The binder covered a broad, largely hydrophobic surface of a PilT domain-containing protein from Cyanophyceae, made up of exposed strand edges and the helices around them, with charged side chains along the rim. The starting design, a 63-residue minibinder, laid a short strand and a loop across this surface, with a helix on either side. All structures and binding effects described here came from computation, and none was measured.

Target sequence: MSLLKILSGFEGLAQMLTDYAERVTLVINLLIYVEISIGFHQVEELEAALPADFFRCGLLPYETAFLAGQRFLQYRRRAGVSLSPLSDFYLGAHAVIAEMPLLTRDVNRYRAYFPTVHLLTP

Starting design: MKTSEEVDAEIDRLMKEEGYSKGETLVPLRLDPEYMESGDRLLNVVIRRARARRAKREGKEAQ

A model of the two together, with the target as the first chain:
Amino acid sequence: MSLLKILSGFEGLAQMLTDYAERVTLVINLLIYVEISIGFHQVEELEAALPADFFRCGLLPYETAFLAGQRFLQYRRRAGVSLSPLSDFYLGAHAVIAEMPLLTRDVNRYRAYFPTVHLLTP
Amino acid sequence: MKTSEEVDAEIDRLMKEEGYSKGETLVPLRLDPEYMESGDRLLNVVIRRARARRAKREGKEAQ
Repeated sequence: MSLLKILSGFEGLAQMLTDYAERVTLVINLLIYVEISIGFHQVEELEAALPADFFRCGLLPYETAFLAGQRFLQYRRRAGVSLSPLSDFYLGAHAVIAEMPLLTRDVNRYRAYFPTVHLLTP
Repeated sequence: MKTSEEVDAEIDRLMKEEGYSKGETLVPLRLDPEYMESGDRLLNVVIRRARARRAKREGKEAQ
């Protein structure tokens, strides 16, 4: 049950990202950029760590917002307690609208509410 | 954990599908709270390793 969660640390994430980055472009959006920025002191350092041969900073389309909100509402009504933040629903909605696979260690966050997204997992 | 070979096969299959023709994948890089300040180290490791693997793959194709 929890073995895969034990492997969710820094090295597990690095290995997963490396395996995919060898073959595909990793797309991030503004919400992901915000979360990454915590690990950097200056924007120049962050942008140097996102070289264009591996990363594309994609626009988060406005039309994702309504889908994200509707799926979040369905989740809140079913779950009663919000364990997943609204930002996860923006990420799922972005993957739907942009027709991109979503690389995640956390399949359960996305499968029920974004069933058309192809989830890539460790 | 998937092996690199399994990842390669999955990507090859997806590249044949219309929905993955651009070879782009959305990546939520949400670290566990205890590792949130390690984004610099994470990205540097990933880029170094992936660049080395791409170079090795290109070298094999050139032979």

The first step put threonine in place of Arg49, in the binder's second helix, and computed binding stayed about level. Threonine still touched target Thr18 but gave up the salt bridge to target Glu11, suggesting that this ion pair contributed little. The starting sequence remained the working design.

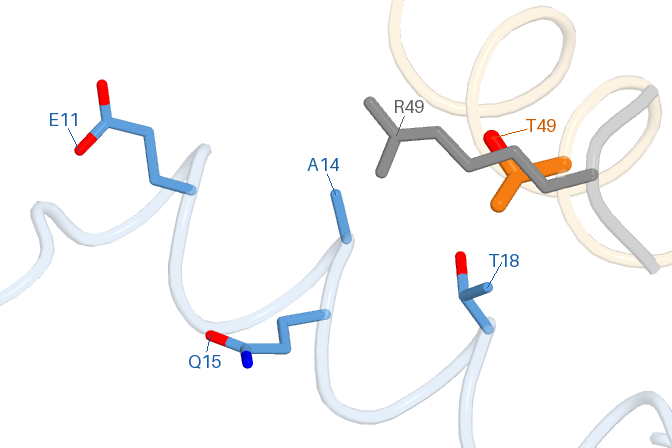
Threonine in place of Arg49 near target Glu11 and Thr18, with the old side chain gray, the new one orange and target residues blue. Throughout, dashed lines are the polar contacts of just the one model drawn; the text follows the consensus of the predictions, so the two can differ.

Isoleucine in place of Pro28, just past the binder's strand, ranked higher and was carried forward. Proline had rested against target Leu91 and Leu102; isoleucine also reached Thr104 and Tyr110 and formed a backbone hydrogen bond with Leu103. Proline lacks an amide hydrogen, so the mutation plausibly extended the strand pairing while filling more of a hydrophobic patch.

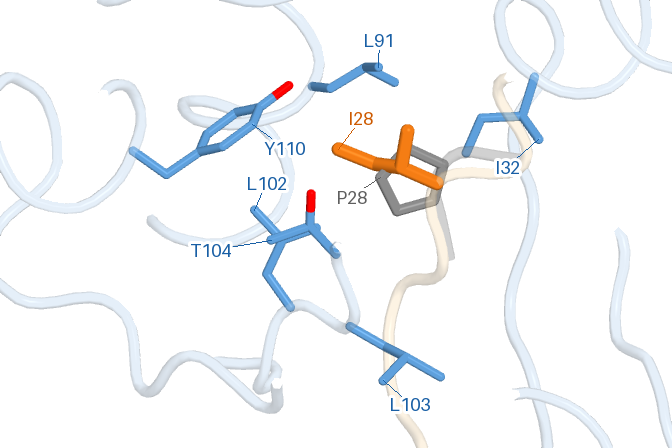
Isoleucine in place of Pro28, with target Leu91, Leu102, Leu103, Thr104 and Tyr110.

With leucine in place of loop residue Glu37 and lysine in place of second-helix Arg57, the binder was far less likely to bind, by the model. Glu37 had only grazed target Ile38 and Gly39, while Arg57 had paired with target Glu22. The variant could not be placed reliably on the target, leaving the cause unexplained.

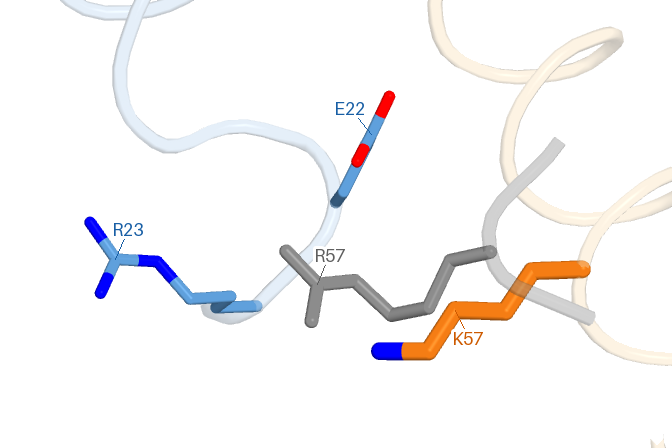
Lysine in place of Arg57, with target Glu22 and Arg23.

The next step combined phenylalanine in place of Leu14, in the first helix, with glutamine in place of Leu26, in the strand. Computed binding fell sharply. Phenylalanine kept target His118 and added Pro101. Glutamine hydrogen-bonded to target Arg56 but lost leucine's contacts with Ile32, His94, Ala95 and Leu102, along with its backbone bonds to Pro101 and Leu103. A polar amide probably suited this greasy pocket poorly, although the two mutations were not separated.

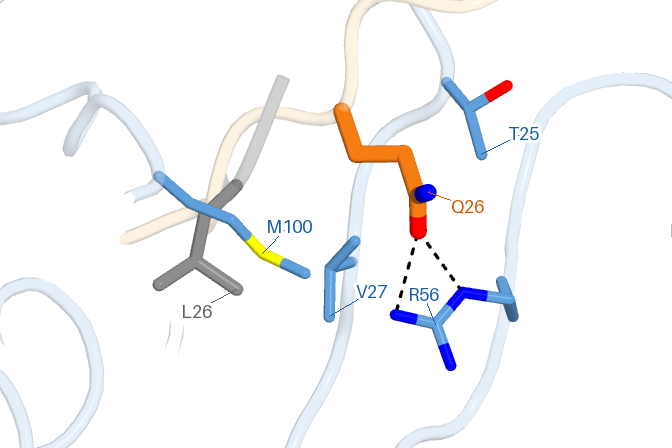
Glutamine in place of Leu26, with target Val27, Arg56 and Met100 and the old binder laid onto the new pose.

Alanine in place of Arg30, in the binder's central loop, was expected to hurt greatly. The arginine had formed salt bridges with target Glu35 and Asp88 and a backbone hydrogen bond to Arg105, whereas alanine made no lasting contact. The long, positive side chain apparently anchored the loop at this acidic site.

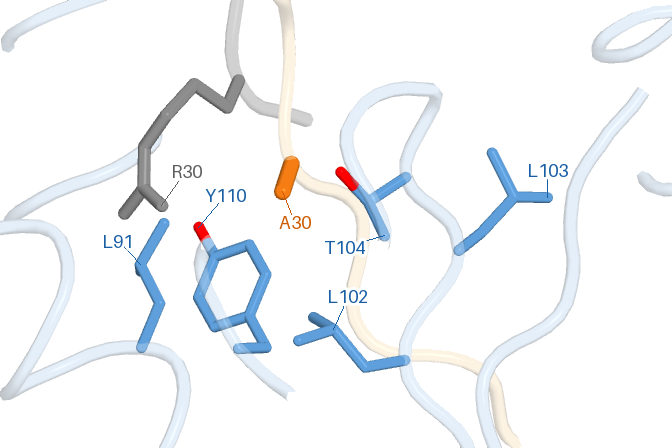
Alanine in place of Arg30, with target Leu91, Thr104 and Tyr110 and the old binder laid onto the new pose.

Lysine in place of Asp40 and asparagine in place of Arg41, at the start of the second helix, left the ranking essentially unchanged. The two positions still lay against target Phe40 and Phe10, respectively, and lysine added a salt bridge to target Glu45. That extra ion pair brought no evident net gain, and the working design was retained.

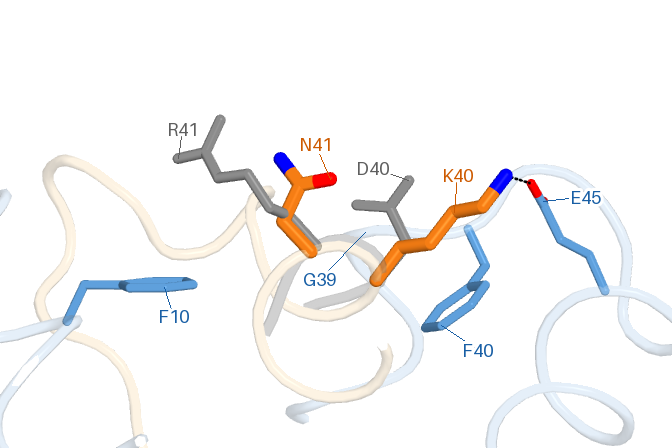
Lysine in place of Asp40 and asparagine in place of Arg41, with target Phe10, Phe40 and Glu45.

Computed binding went up with lysine in place of Ser4, in the first helix, and tryptophan in place of Tyr35, in the central loop. Lysine traded serine's hydrogen bond to target Asp19 for packing there and a salt bridge with Glu22. Tryptophan lost a hydrogen bond to the target's Gly9 backbone, but its larger ring covered Leu13 as well as Ile6, Gly9 and Phe10. Either charge matching or wider hydrophobic cover could have been responsible, and both mutations entered the working design.

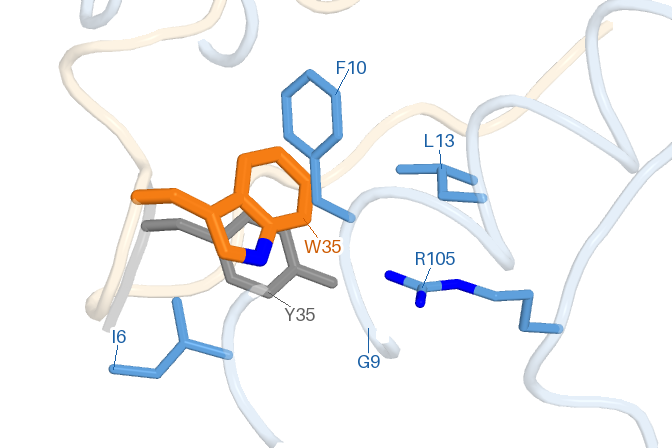
Tryptophan in place of Tyr35, with target Ile6, Gly9, Phe10 and Leu13.

Alanine in place of Arg30, now accompanied by serine in place of Asp40, ranked far lower. Alanine touched target Glu35, but the salt bridge to Asp88 and the backbone bond to Arg105 were gone. Serine still met target Phe40. Since the alanine had been costly alone, it was the likelier cause.

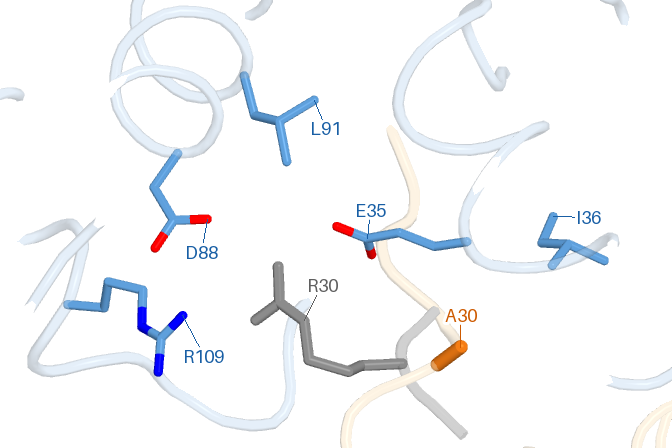
Alanine in place of Arg30, with target Glu35, Asp88 and Arg109.

Glutamate in place of Val7 and valine in place of Leu43, one in each helix, made the binder much less likely to bind, by the model. Val7 had lain against target Asp19 and Tyr20; glutamate held neither, perhaps repelled by the aspartate. The shorter side chain at position 43 kept target Ala49 and found Phe55 but lost Phe40 and Leu50. Either loss could have mattered.

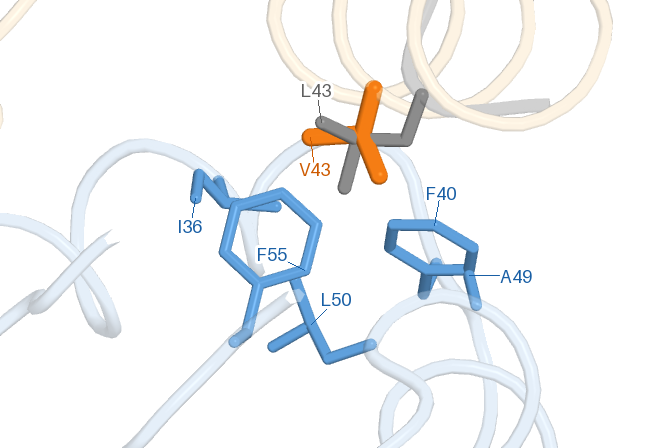
Valine in place of Leu43, with target Phe40, Ala49, Leu50 and Phe55.

Tyrosine in place of the strand's Thr25, together with serine in place of Asp40, was expected to help. Tyrosine preserved the backbone bonds to target Thr25 and Val27 and the contact with Pro101, and its ring reached target Tyr20, Val24 and Leu120 while giving up Leu103. Serine removed a negative charge near target Glu45 and hydrogen-bonded to it. Both changes were chemically plausible contributors, and the pair joined the working design.

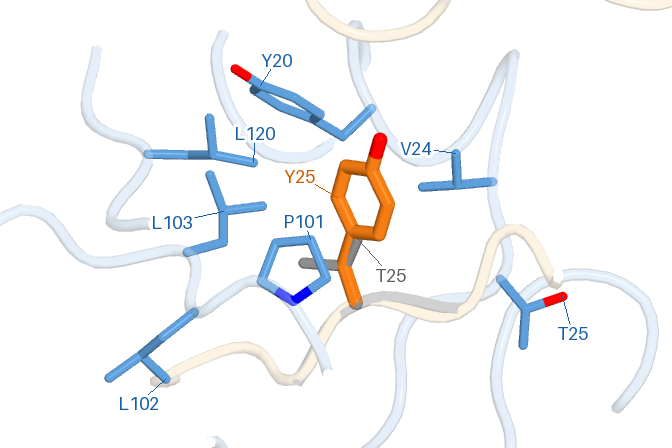
Tyrosine in place of Thr25, with target Tyr20, Val24, Pro101 and Leu120.

Shortening a strand side chain, with aspartate in place of Glu24, lowered computed binding. The salt bridge to target Arg56 survived, but packing moved from target Val27 to Thr25. With charge unchanged, glutamate's extra reach may have mattered, or its greater compatibility with a strand.

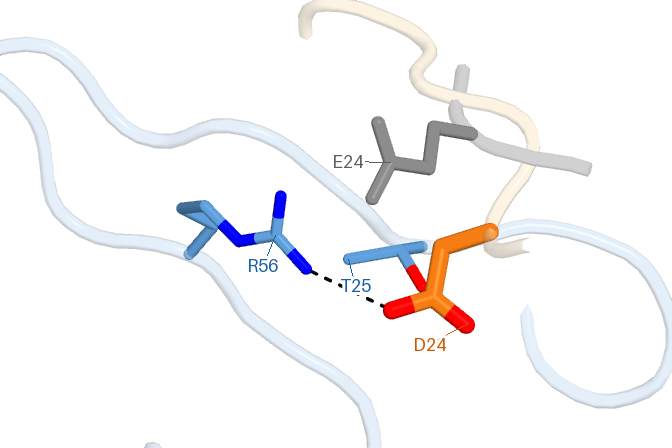
Aspartate in place of Glu24, with target Thr25 and Arg56 and the old binder laid onto the new pose.

A second-helix variant with tryptophan in place of both Ser40 and Arg54 ranked much lower. At position 40, the ring kept target Phe40 but lost the bond to Glu45. Arg54 had hydrogen-bonded to the backbone of target Ala21, Glu22 and Asp53 and leaned on Phe54, while its replacement merely brushed Glu22. An indole probably could not reproduce that network, though the damage may have come from both sites.

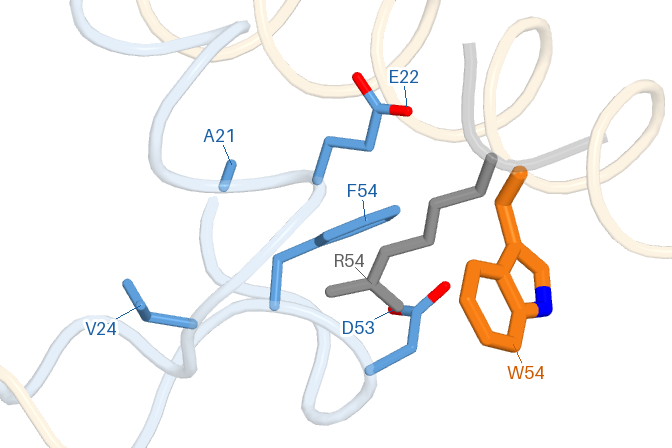
Tryptophan in place of Arg54, with target Ala21, Glu22, Asp53 and Phe54.

Two loop mutations, alanine in place of Leu29 and aspartate in place of Glu37, were together expected to hurt. Leucine had nestled among target Leu17, Ile32 and Ile36. Alanine sat instead by target Leu26 and Leu103, with a backbone bond to target Val27, suggesting a displaced loop. Position 37 remained marginal, so the vacated hydrophobic site was the more apparent explanation, though it was not isolated.

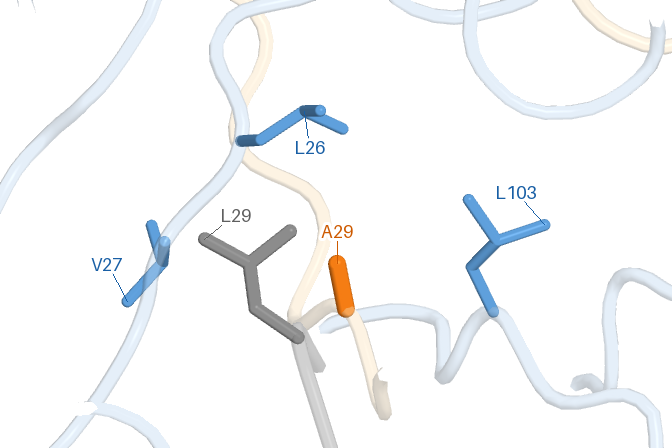
Alanine in place of Leu29, with target Leu26, Val27 and Leu103 and the old binder laid onto the new pose.

Asparagine in place of Tyr25 sent computed binding steeply down. Of the ring's packing partners only target Val24 remained, and the backbone bond to target Val27 disappeared. Threonine and tyrosine had both sustained that bond and both suit strands, so asparagine probably disturbed the pairing as well as uncovering hydrophobic surface.

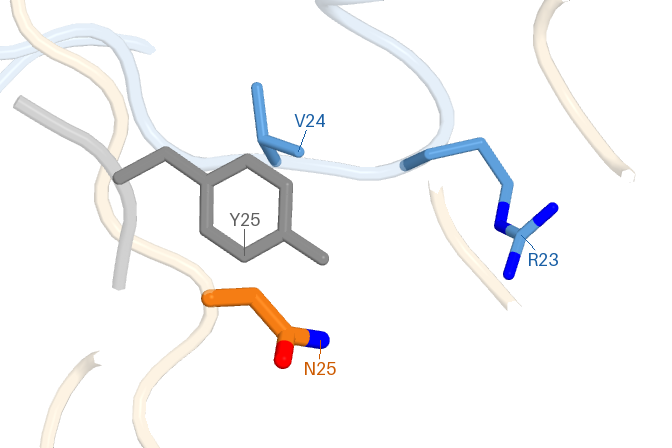
Asparagine in place of Tyr25, with target Arg23 and Val24 and the old binder laid onto the new pose.

With methionine in place of Ile28, the design was less likely to bind, by the model. Methionine left target Thr104 and Tyr110 for His94, Ala95 and Met100, which had surrounded the binder's Leu26. This suggested that the strand had slipped, and that branched isoleucine held its alignment better than a flexible chain.

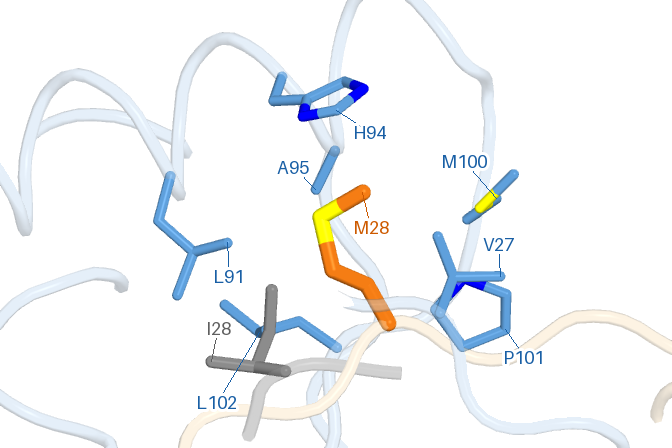
Methionine in place of Ile28, with target Leu91, His94, Ala95 and Met100 and the old binder laid onto the new pose.

Glutamine in place of Leu42 and lysine in place of Arg54, both in the second helix, were expected to hurt badly. Leucine had contacted target Phe10, Leu13, Ala14 and Leu17, of which glutamine kept only Phe10. Lysine preserved the charge but lost arginine's hydrogen bonds to the target backbone and scarcely reached Glu22. As with tryptophan, the missing guanidinium group may have counted, but a second mutation again prevented attribution.

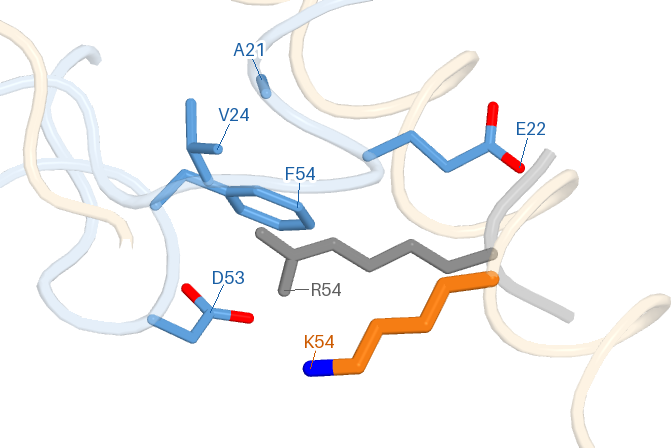
Lysine in place of Arg54, with target Ala21, Glu22, Asp53 and Phe54.

Valine in place of Leu26 and tyrosine in place of Leu29 ranked lower. Valine retained the backbone bonds and most of the pocket but no longer reached target Ile28 or Ile32. Tyrosine kept target Leu17 and Ile36 and also lost Ile32. Both residues were largely hydrophobic, so shape was the likely problem at one or both positions.

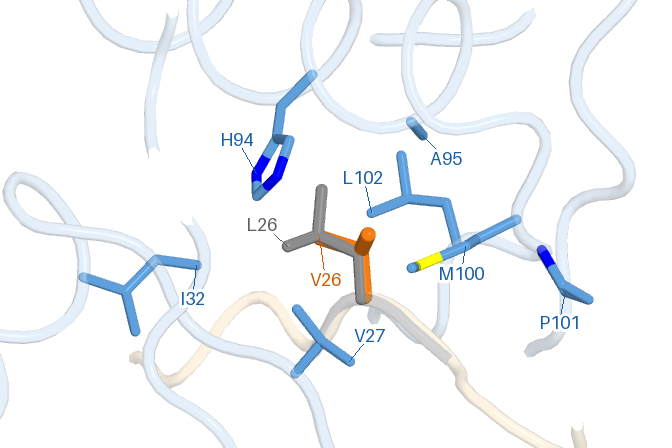
Valine in place of Leu26, with target Ile32, His94, Ala95 and Leu102.

The best design overall carried Lys4, Tyr25, Ile28, Trp35 and Ser40. It ranked far higher than the starting design, and its interface was predicted with confidence.

Final design: MKTKEEVDAEIDRLMKEEGYSKGEYLVILRLDPEWMESGSRLLNVVIRRARARRAKREGKEAQ

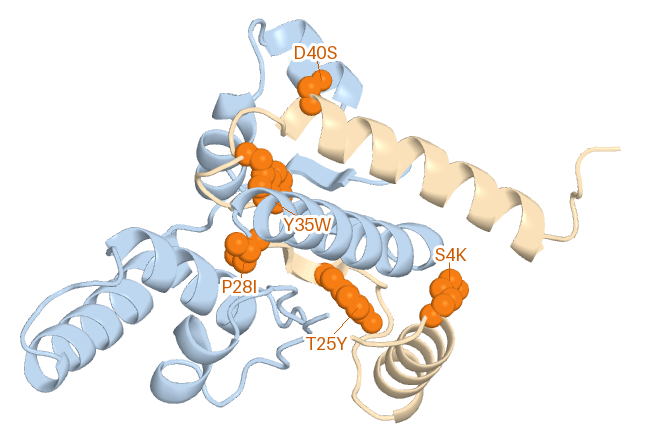
The final complex, with the target pale blue, the binder pale orange and side chains that differ from the start as orange spheres.

The predictions favored a binder whose strand paired with the target backbone on both sides, at target Thr25 and Val27 and at Pro101 and Leu103. Single mutations gave the clearest support to binder Glu24 facing target Arg56, tyrosine over asparagine at position 25, isoleucine at position 28, and Arg30 beside target Glu35 and Asp88. Paired mutations pointed less certainly to leucines at binder positions 26, 29, 42 and 43, valine at 7, lysine at 4 near the acidic rim, tryptophan at 35 over target Phe10 and Leu13, and arginine at 54 against the target backbone. Binder position 49 tolerated threonine, and position 40 accepted several polar residues. The predictions argued against polar or undersized side chains in the hydrophobic pockets, mutations that shifted the strand, and removal of the loop's anchoring arginine.